Side-chain swaps in a nanobody against a 2Fe-2S domain

The target is a 2Fe-2S iron-sulfur cluster binding domain-containing protein from Eubacteriales, and the sequence used here may be just one domain of it. The binder is a nanobody (VHH), numbered sequentially along its chain rather than by an antibody scheme.

Target sequence: MNDYRITDGATGEAFLCHSDENLLAAMRRSGKGPIKTGCFGGGCGVCKVRISDGRYHVFKKMSRAHISPEEEEQSIVLACCVKPLSNITLIKA

Starting nanobody: QVQLQESGGGLVQAGGSLRLSCAASGRTDDDYIYGWFRQAPGKEREFVAAIRWSTGFTKYVDSVKGRFTISRDNSKNTVYLEMNSLKPEDTAVYYCGALEGVTSRPTQESAYDYWGQGTQVTVSS

Modelled complex:
Amino acid sequence: MNDYRITDGATGEAFLCHSDENLLAAMRRSGKGPIKTGCFGGGCGVCKVRISDGRYHVFKKMSRAHISPEEEEQSIVLACCVKPLSNITLIKA
Amino acid sequence: QVQLQESGGGLVQAGGSLRLSCAASGRTDDDYIYGWFRQAPGKEREFVAAIRWSTGFTKYVDSVKGRFTISRDNSKNTVYLEMNSLKPEDTAVYYCGALEGVTSRPTQESAYDYWGQGTQVTVSS
Repeated sequence: MNDYRITDGATGEAFLCHSDENLLAAMRRSGKGPIKTGCFGGGCGVCKVRISDGRYHVFKKMSRAHISPEEEEQSIVLACCVKPLSNITLIKA
Repeated sequence: QVQLQESGGGLVQAGGSLRLSCAASGRTDDDYIYGWFRQAPGKEREFVAAIRWSTGFTKYVDSVKGRFTISRDNSKNTVYLEMNSLKPEDTAVYYCGALEGVTSRPTQESAYDYWGQGTQVTVSS
């Protein structure tokens, strides 16, 4: 299992995310990052972030009520639906 | 692991059209980006077009916008590059690349983990 460094692009704050862990779960576990609340189901929209650098896997379908096709094309995702494949820089969207 | 095989290259007169194919196998899920790159003799491999398999989102280098179309066929696990209004400047070996996951930088050659062997496209004036 690999750990990746996730950096909050607004503050420079960093935390670890396991390769099989979604980004929201890592934020909650570490107490760090721009999103402190949200659901793991992908339907509430609270965990919306933009991935400005790094590779990621979208492992859960994201609700189009919260993430439009245009937003997804710009790497705007729900943190609970995404796992890292590299170190990541993200910003609350 | 992903294996890629390009085909469809050849000799064509300026103004003509070609359709390149990139047959993909060994993919573990649909979360891949496929890209076409090209390399003229003595030059570095340059980005042409990319498609995100799961969504169909595309990106093109400015010099081919309006002339080239990247697409995919789920039933054949194949990515296509339809090239129209070809110019002598398009002459190159065209490579299909694949990367696992999603990135904001699909134009970067170094992001791609897998490559085909290439297919030659020659555009005569």

The site centers on target residues I51 to V58, which are in strands except for a short loop at G54 and R55. Nearby are the helical residues P69, E72 and E73 and the loop residues S75 and L85. At the start, the binder's CDR1 meets target H57 and V58, CDR2 faces the helix, and CDR3 runs along target S52 to Y56.

All structures and outcomes here are model predictions, and experiments might show something different. Each trial is made from, and compared with, the best design so far, called the working design. Swaps always refer to the binder.

Trial 1. L99T, in CDR3, is expected to hurt. Leucine only grazes target R55, whereas the shorter, polar threonine rests against it. The contacts do not explain the loss, and the closer approach does not make a better design. L99 stays.

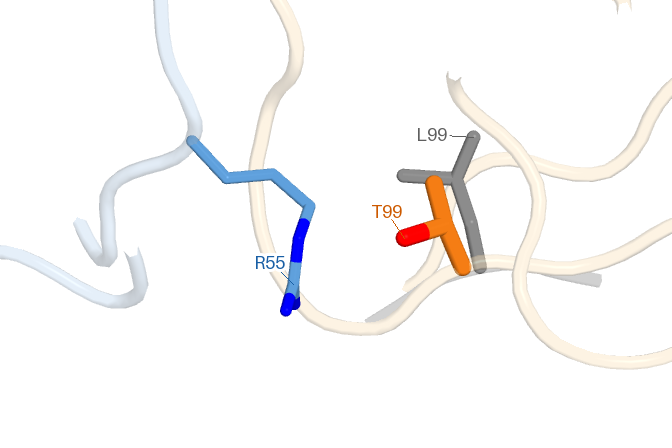
L99T beside target R55, with the old side chain in gray, the new one in orange and the target's residues in blue. Throughout, dashed lines are the polar contacts of just the one model drawn; some don't hold up in repeat predictions, and the text doesn't count them.

Trial 2. F57V, in CDR2, gives a poorer predicted binder. The phenylalanine ring lies across P69, E72 and E73 of the target helix, while valine reaches only E73. Proline rings and the methylene groups of glutamates offer nonpolar surface even on a charged helix, and valine is probably too small to cover it. The binder keeps F57.

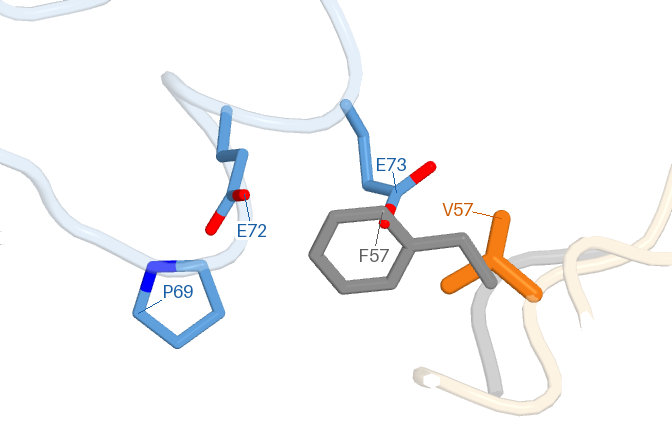
F57V with target P69, E72 and E73.

Trial 3. D31G+R52Y is disfavored by the calculation. In CDR1, D31 leans on target H57 and hydrogen-bonds to that residue and to the backbone of target V58. In CDR2, R52 forms a salt bridge with target E72. Neither glycine, which has no side chain, nor the uncharged tyrosine keeps a lasting hold on the target. Either loss could matter, and the pair is dropped.

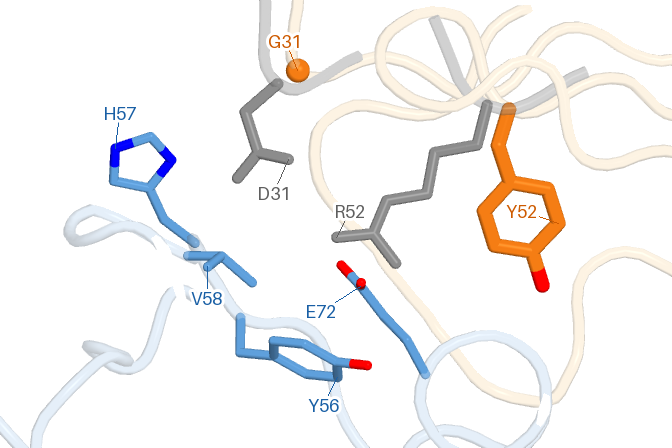
D31G+R52Y with target Y56, H57, V58 and E72.

Trial 4. With G101A+S104F, both in CDR3, the modelled interface deteriorates sharply. Beforehand, G101 brushes target Y56 and L85, and S104 hydrogen-bonds to the backbone of target S52. The variant cannot be placed reliably on the target, so its contacts are unknown. Both swaps add bulk and might crowd the loop, but their effects cannot be separated. Neither is kept.

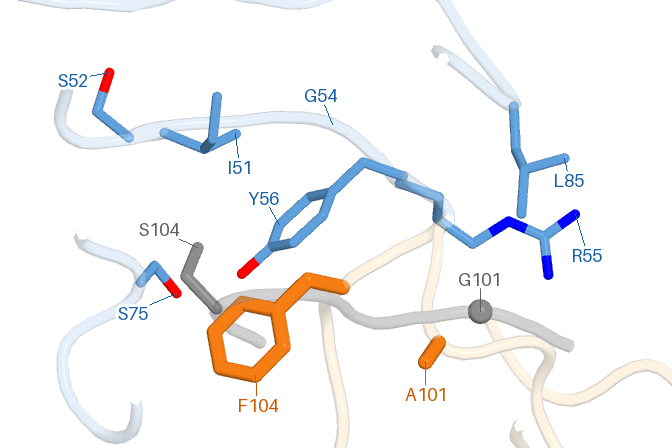
G101A+S104F laid onto the earlier design's pose, with target I51, S52, G54, R55, Y56, S75 and L85.

Trial 5. L99Y is predicted to be severely damaging. Where leucine makes a glancing contact with target R55, the tyrosine variant yields no trustworthy binding arrangement. Since the smaller threonine also fares worse, leucine's size and nonpolar character may help to shape CDR3, though this is only an inference. L99 is retained.

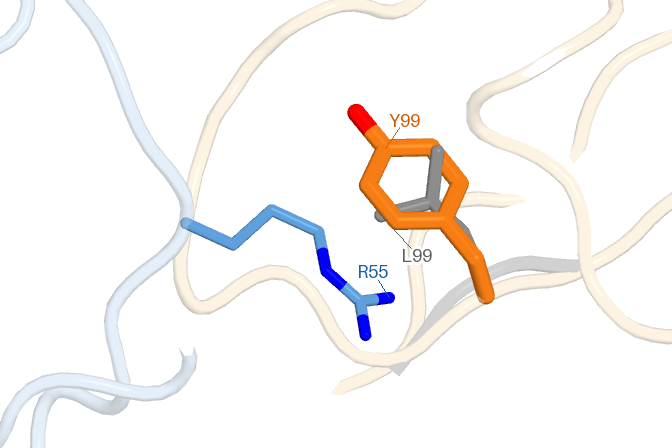
L99Y laid onto the earlier design's pose, next to target R55.

Trial 6. D31N+S104P is strongly favored by the calculation. N31 preserves the aspartate's contact with target H57 and its hydrogen bonds to H57 and the V58 backbone, now with a neutral amide. P104 gives up the serine's hydrogen bond to the target S52 backbone and instead nestles against target I51 and S52. Elsewhere in CDR3, L99 settles onto target R55, and T103 gains a hydrogen bond to the backbone of target G54. Proline restricts the backbone and may hold the loop in a shape that fits, but the credit belongs to the pair. Both swaps enter the working design.

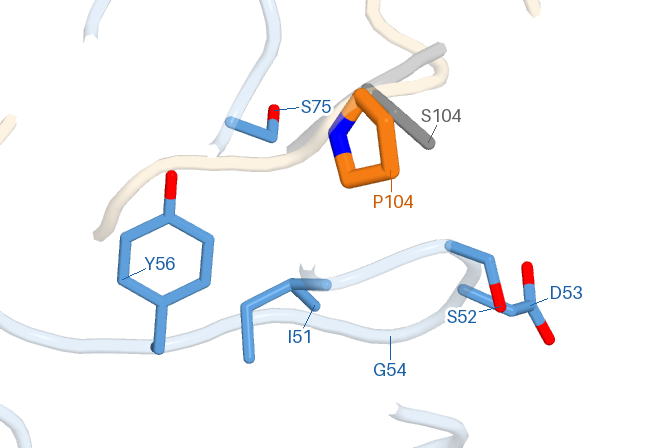
The S104P swap with target I51, S52, D53, G54, Y56 and S75.

Trial 7. V102L, in CDR3, is expected to help. Both valine and leucine lie against target Y56 and share a main-chain hydrogen bond with it. Leucine, longer by one carbon, also reaches target V58. The gain plausibly comes from covering more nonpolar surface while leaving the backbone pairing intact. L102 is carried forward.

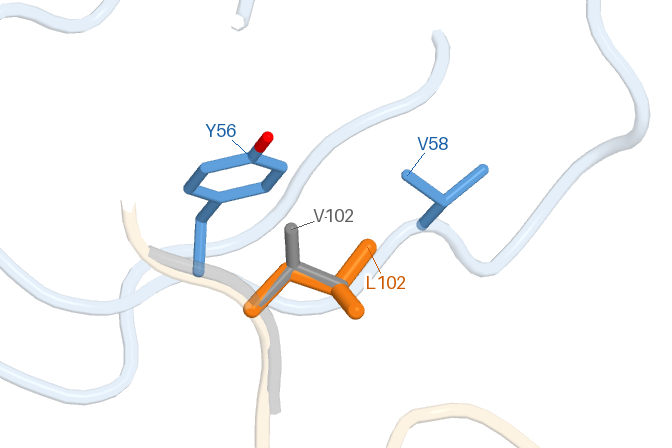
V102L with target Y56 and V58.

Trial 8. N31S makes a poorer predicted binder. In the working design, N31 fits against target H57 and V58 and hydrogen-bonds to H57 and the V58 backbone. Serine still touches H57 but loses the rest. Polarity alone seems insufficient, since a short hydroxyl lacks the reach of an amide and its separate donor and acceptor groups. N31 stays.

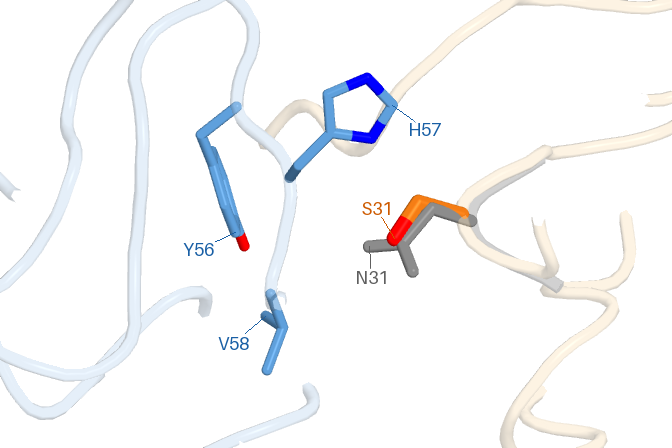
N31S with target Y56, H57 and V58.

Trial 9. R52I+T55S, both in CDR2, is expected to hurt. By this stage the binder's R52 has lost its salt bridge and merely skims target Y56, E72 and S75, and isoleucine makes no persistent contact at all. Binder position 55 grazes target E72 as either threonine or serine. Such faint contacts offer little explanation for the decline, and the working design is unchanged.

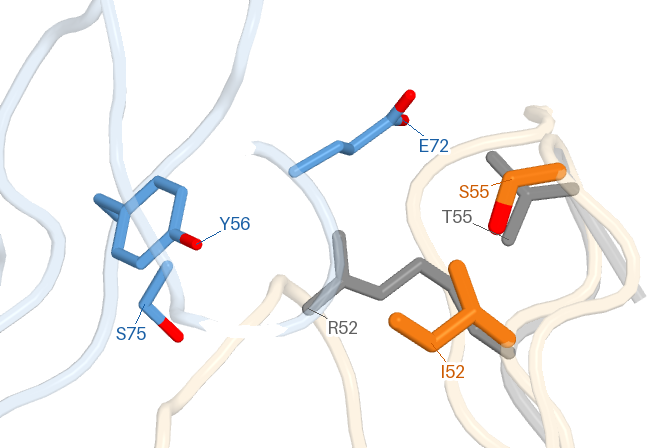
R52I+T55S with target Y56, E72 and S75.

Trial 10. The calculation strongly disfavors N31D+F57I. Isoleucine keeps target E72 and E73 but, unlike phenylalanine, misses P69. The restored D31 does not engage target H57 and V58 as N31 does, even though aspartate did so in the starting design, which suggests that its contacts depend on the surrounding residues. The binder also loses a hydrogen bond from D29 to target H57 and the fit of L99 against target R55. Its R52 regains the salt bridge with target E72, but this does not rescue the pair, which is discarded.

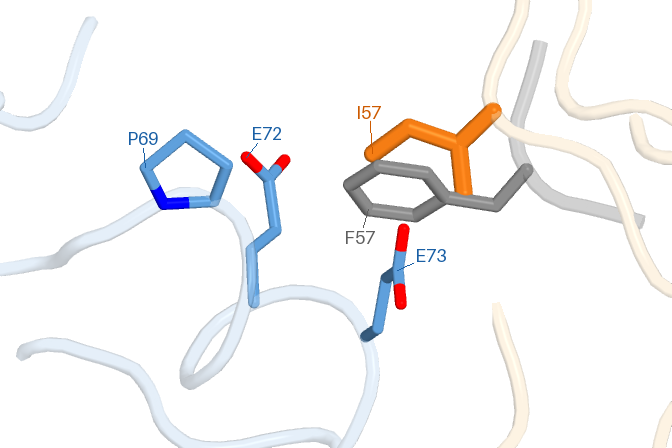
The F57I swap with target P69, E72 and E73.

Trial 11. F57V+L102V gives a much poorer predicted binder. V57 touches target E72 and E73 but not P69, and V102 keeps its contact and backbone pairing with target Y56 but no longer reaches V58. The links from binder D29 to target H57 and from binder L99 to target R55 also disappear. Meanwhile target E72 gains close contact and a salt bridge with binder R52, and a hydrogen bond with binder T55. Earlier trials rank each valine below the residue it replaces, and the new contacts evidently fail to compensate. Neither swap is kept.

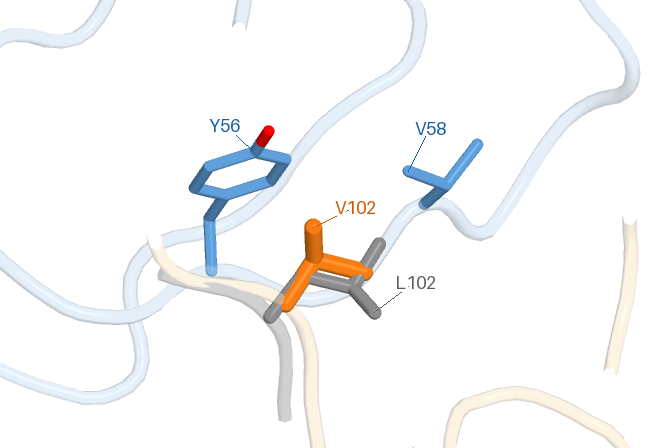
The L102V swap with target Y56 and V58.

Trial 12. F57L+L102V is predicted to be damaging. L57 covers target E72 and E73 without reaching P69, and V102 again holds target Y56 but gives up V58. Binder R52 and T55 make the same new contacts with target E72 as in trial 11, while those of binder D29 and L99 survive. The two variants differ only at position 57, so the milder decline suggests that leucine stands in for phenylalanine better than valine does. The working design keeps F57 and L102.

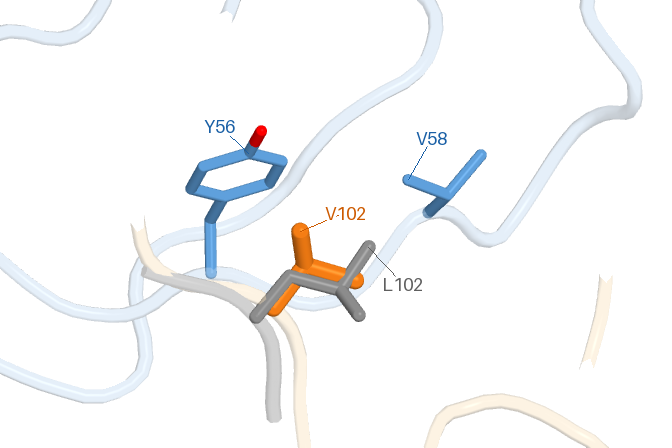
The L102V swap, made here with F57L, beside target Y56 and V58.

Trial 13. T55S is predicted to be tolerated, with essentially no change. The threonine's fleeting touch on target E72 vanishes with serine, so its methyl group appears to contribute little. This points to R52I as the likelier cause of the decline in trial 9. With nothing gained, T55 remains.

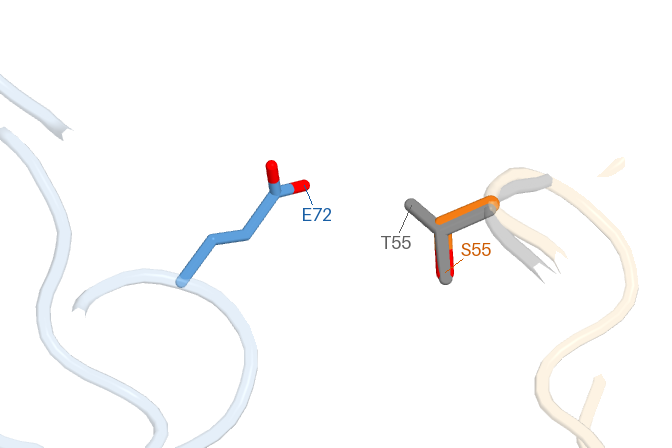
T55S beside target E72.

Trial 14. With P104L, the modelled interface deteriorates. Proline sits against target I51 and S52, whereas leucine keeps S52, leaves I51 and extends toward Q74 and S75. It thus trades a nonpolar partner for polar ones and removes the ring's restraint on the backbone. Either change could explain why proline is preferred, and P104 stays.

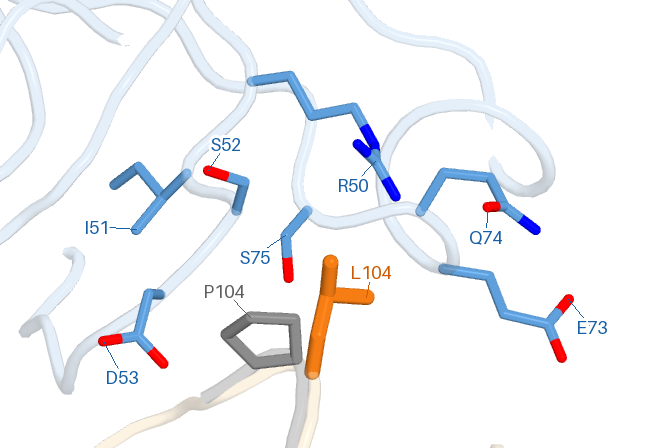
P104L with target R50, I51, S52, D53, E73, Q74 and S75.

Trial 15. R52K+P104T is expected to hurt badly. Lysine retains the positive charge, but of the arginine's light contacts with target Y56, E72 and S75, only the one with E72 remains. Threonine touches target S52 and hydrogen-bonds to its backbone, much as the original serine did, but loses I51. That loss echoes trial 14, although the lysine may share responsibility. The pair is set aside.

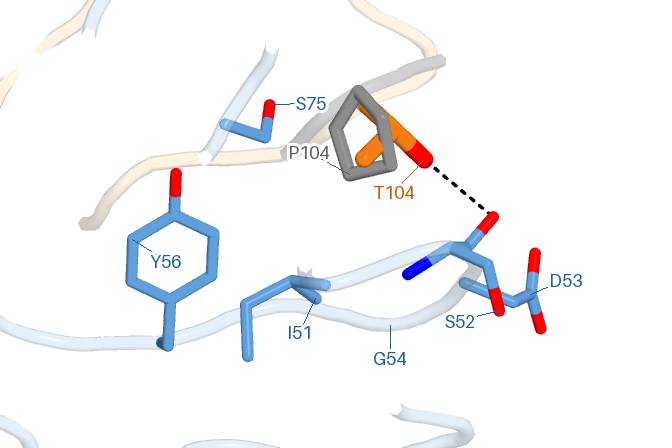
The P104T swap with target I51, S52, D53, G54, Y56 and S75.

Trial 16. T103P, in CDR3, is heavily disfavored by the calculation. The threonine's hydrogen bond to the backbone of target G54 gives way to proline contacts with target I51, Y56 and S75. At the same time, binder P104 comes away from target I51 and S52, and binder L99 from target R55. Proline cannot donate a hydrogen bond, and two prolines in a row probably force the loop into a less suitable shape. T103 is retained.

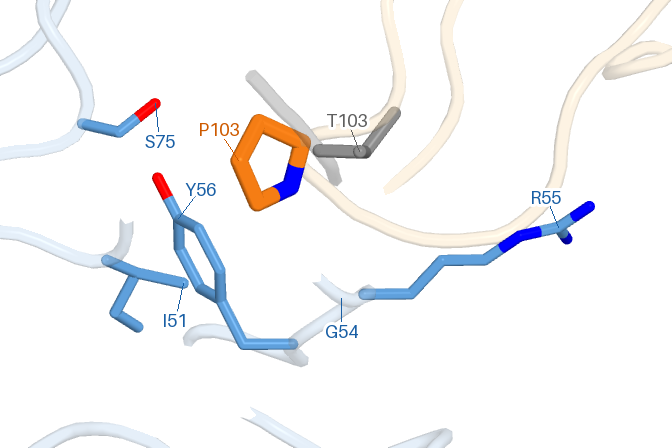
T103P with target I51, G54, R55, Y56 and S75.

Trial 17. N31M+R105D yields a poorer predicted binder. Methionine still lies against target H57 and V58 but lacks the asparagine's hydrogen bonds, and binder D29 loses its bond to H57 too. In CDR3, R105 rests on target D53 and forms a salt bridge with it, whereas D105 makes no lasting contact, as might be expected of one carboxylate near another. Both swaps remove polar interactions, so neither can be singled out, and neither is adopted.

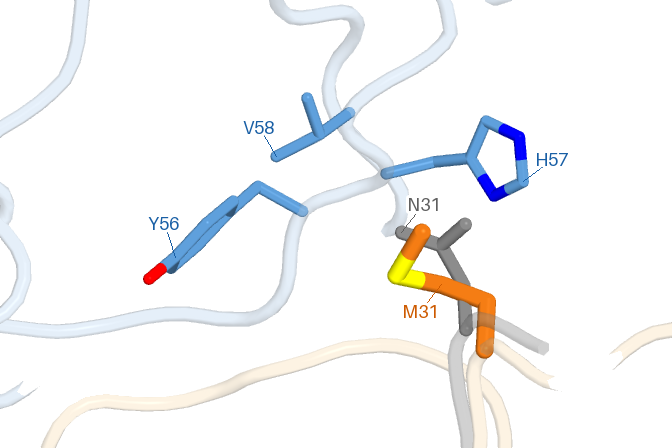
The N31M swap with target Y56, H57 and V58.

The best design overall is the one from trial 7, carrying D31N+V102L+S104P. It is a far better predicted binder than the starting nanobody, and its interface is modelled with confidence.

Final nanobody: QVQLQESGGGLVQAGGSLRLSCAASGRTDDNYIYGWFRQAPGKEREFVAAIRWSTGFTKYVDSVKGRFTISRDNSKNTVYLEMNSLKPEDTAVYYCGALEGLTPRPTQESAYDYWGQGTQVTVSS

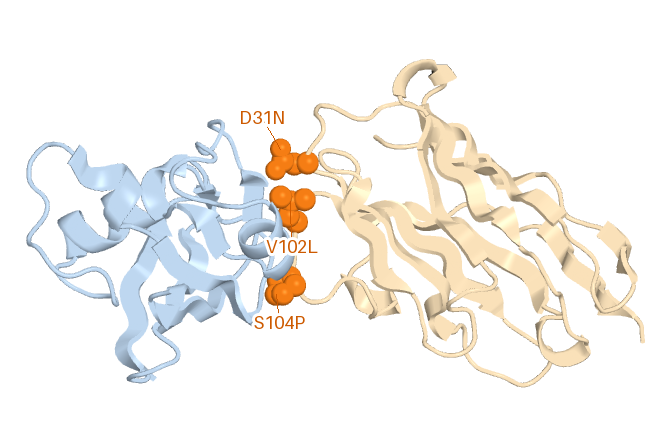
The whole final complex, with the target in pale blue, the binder in pale orange and the side chains that differ from the start as orange spheres.

For this target, the predictions favor a CDR3 that follows target I51 to V58 closely. Binder position 102 suits a leucine, which pairs with the Y56 backbone and spans Y56 and V58. Position 103 suits a threonine bonded to the G54 backbone, and position 104 a compact proline against I51 and S52. Target R55 is held by contact with binder L99, hydrogen bonds from the backbones of binder E100 and A111, and a salt bridge with binder D113, while binder R105 complements target D53. Of these charged pairings, only the last is varied, and never alone.

On either side, the predictions favor an amide at binder position 31, joined by D29 in hydrogen-bonding to target H57, and an aromatic ring at binder position 57 that covers target P69 as well as E72 and E73. Arginine is best left at binder position 52 despite its faint contacts, while position 55 accepts threonine or serine.

The calculations argue against smaller aliphatic side chains at binder positions 57 and 102, serine at 31, threonine or tyrosine at 99, proline at 103, leucine at 104, and added bulk at 101 and 104 together. Extra polar contacts with target E72 are not predicted to make up for lost coverage of target P69 and V58.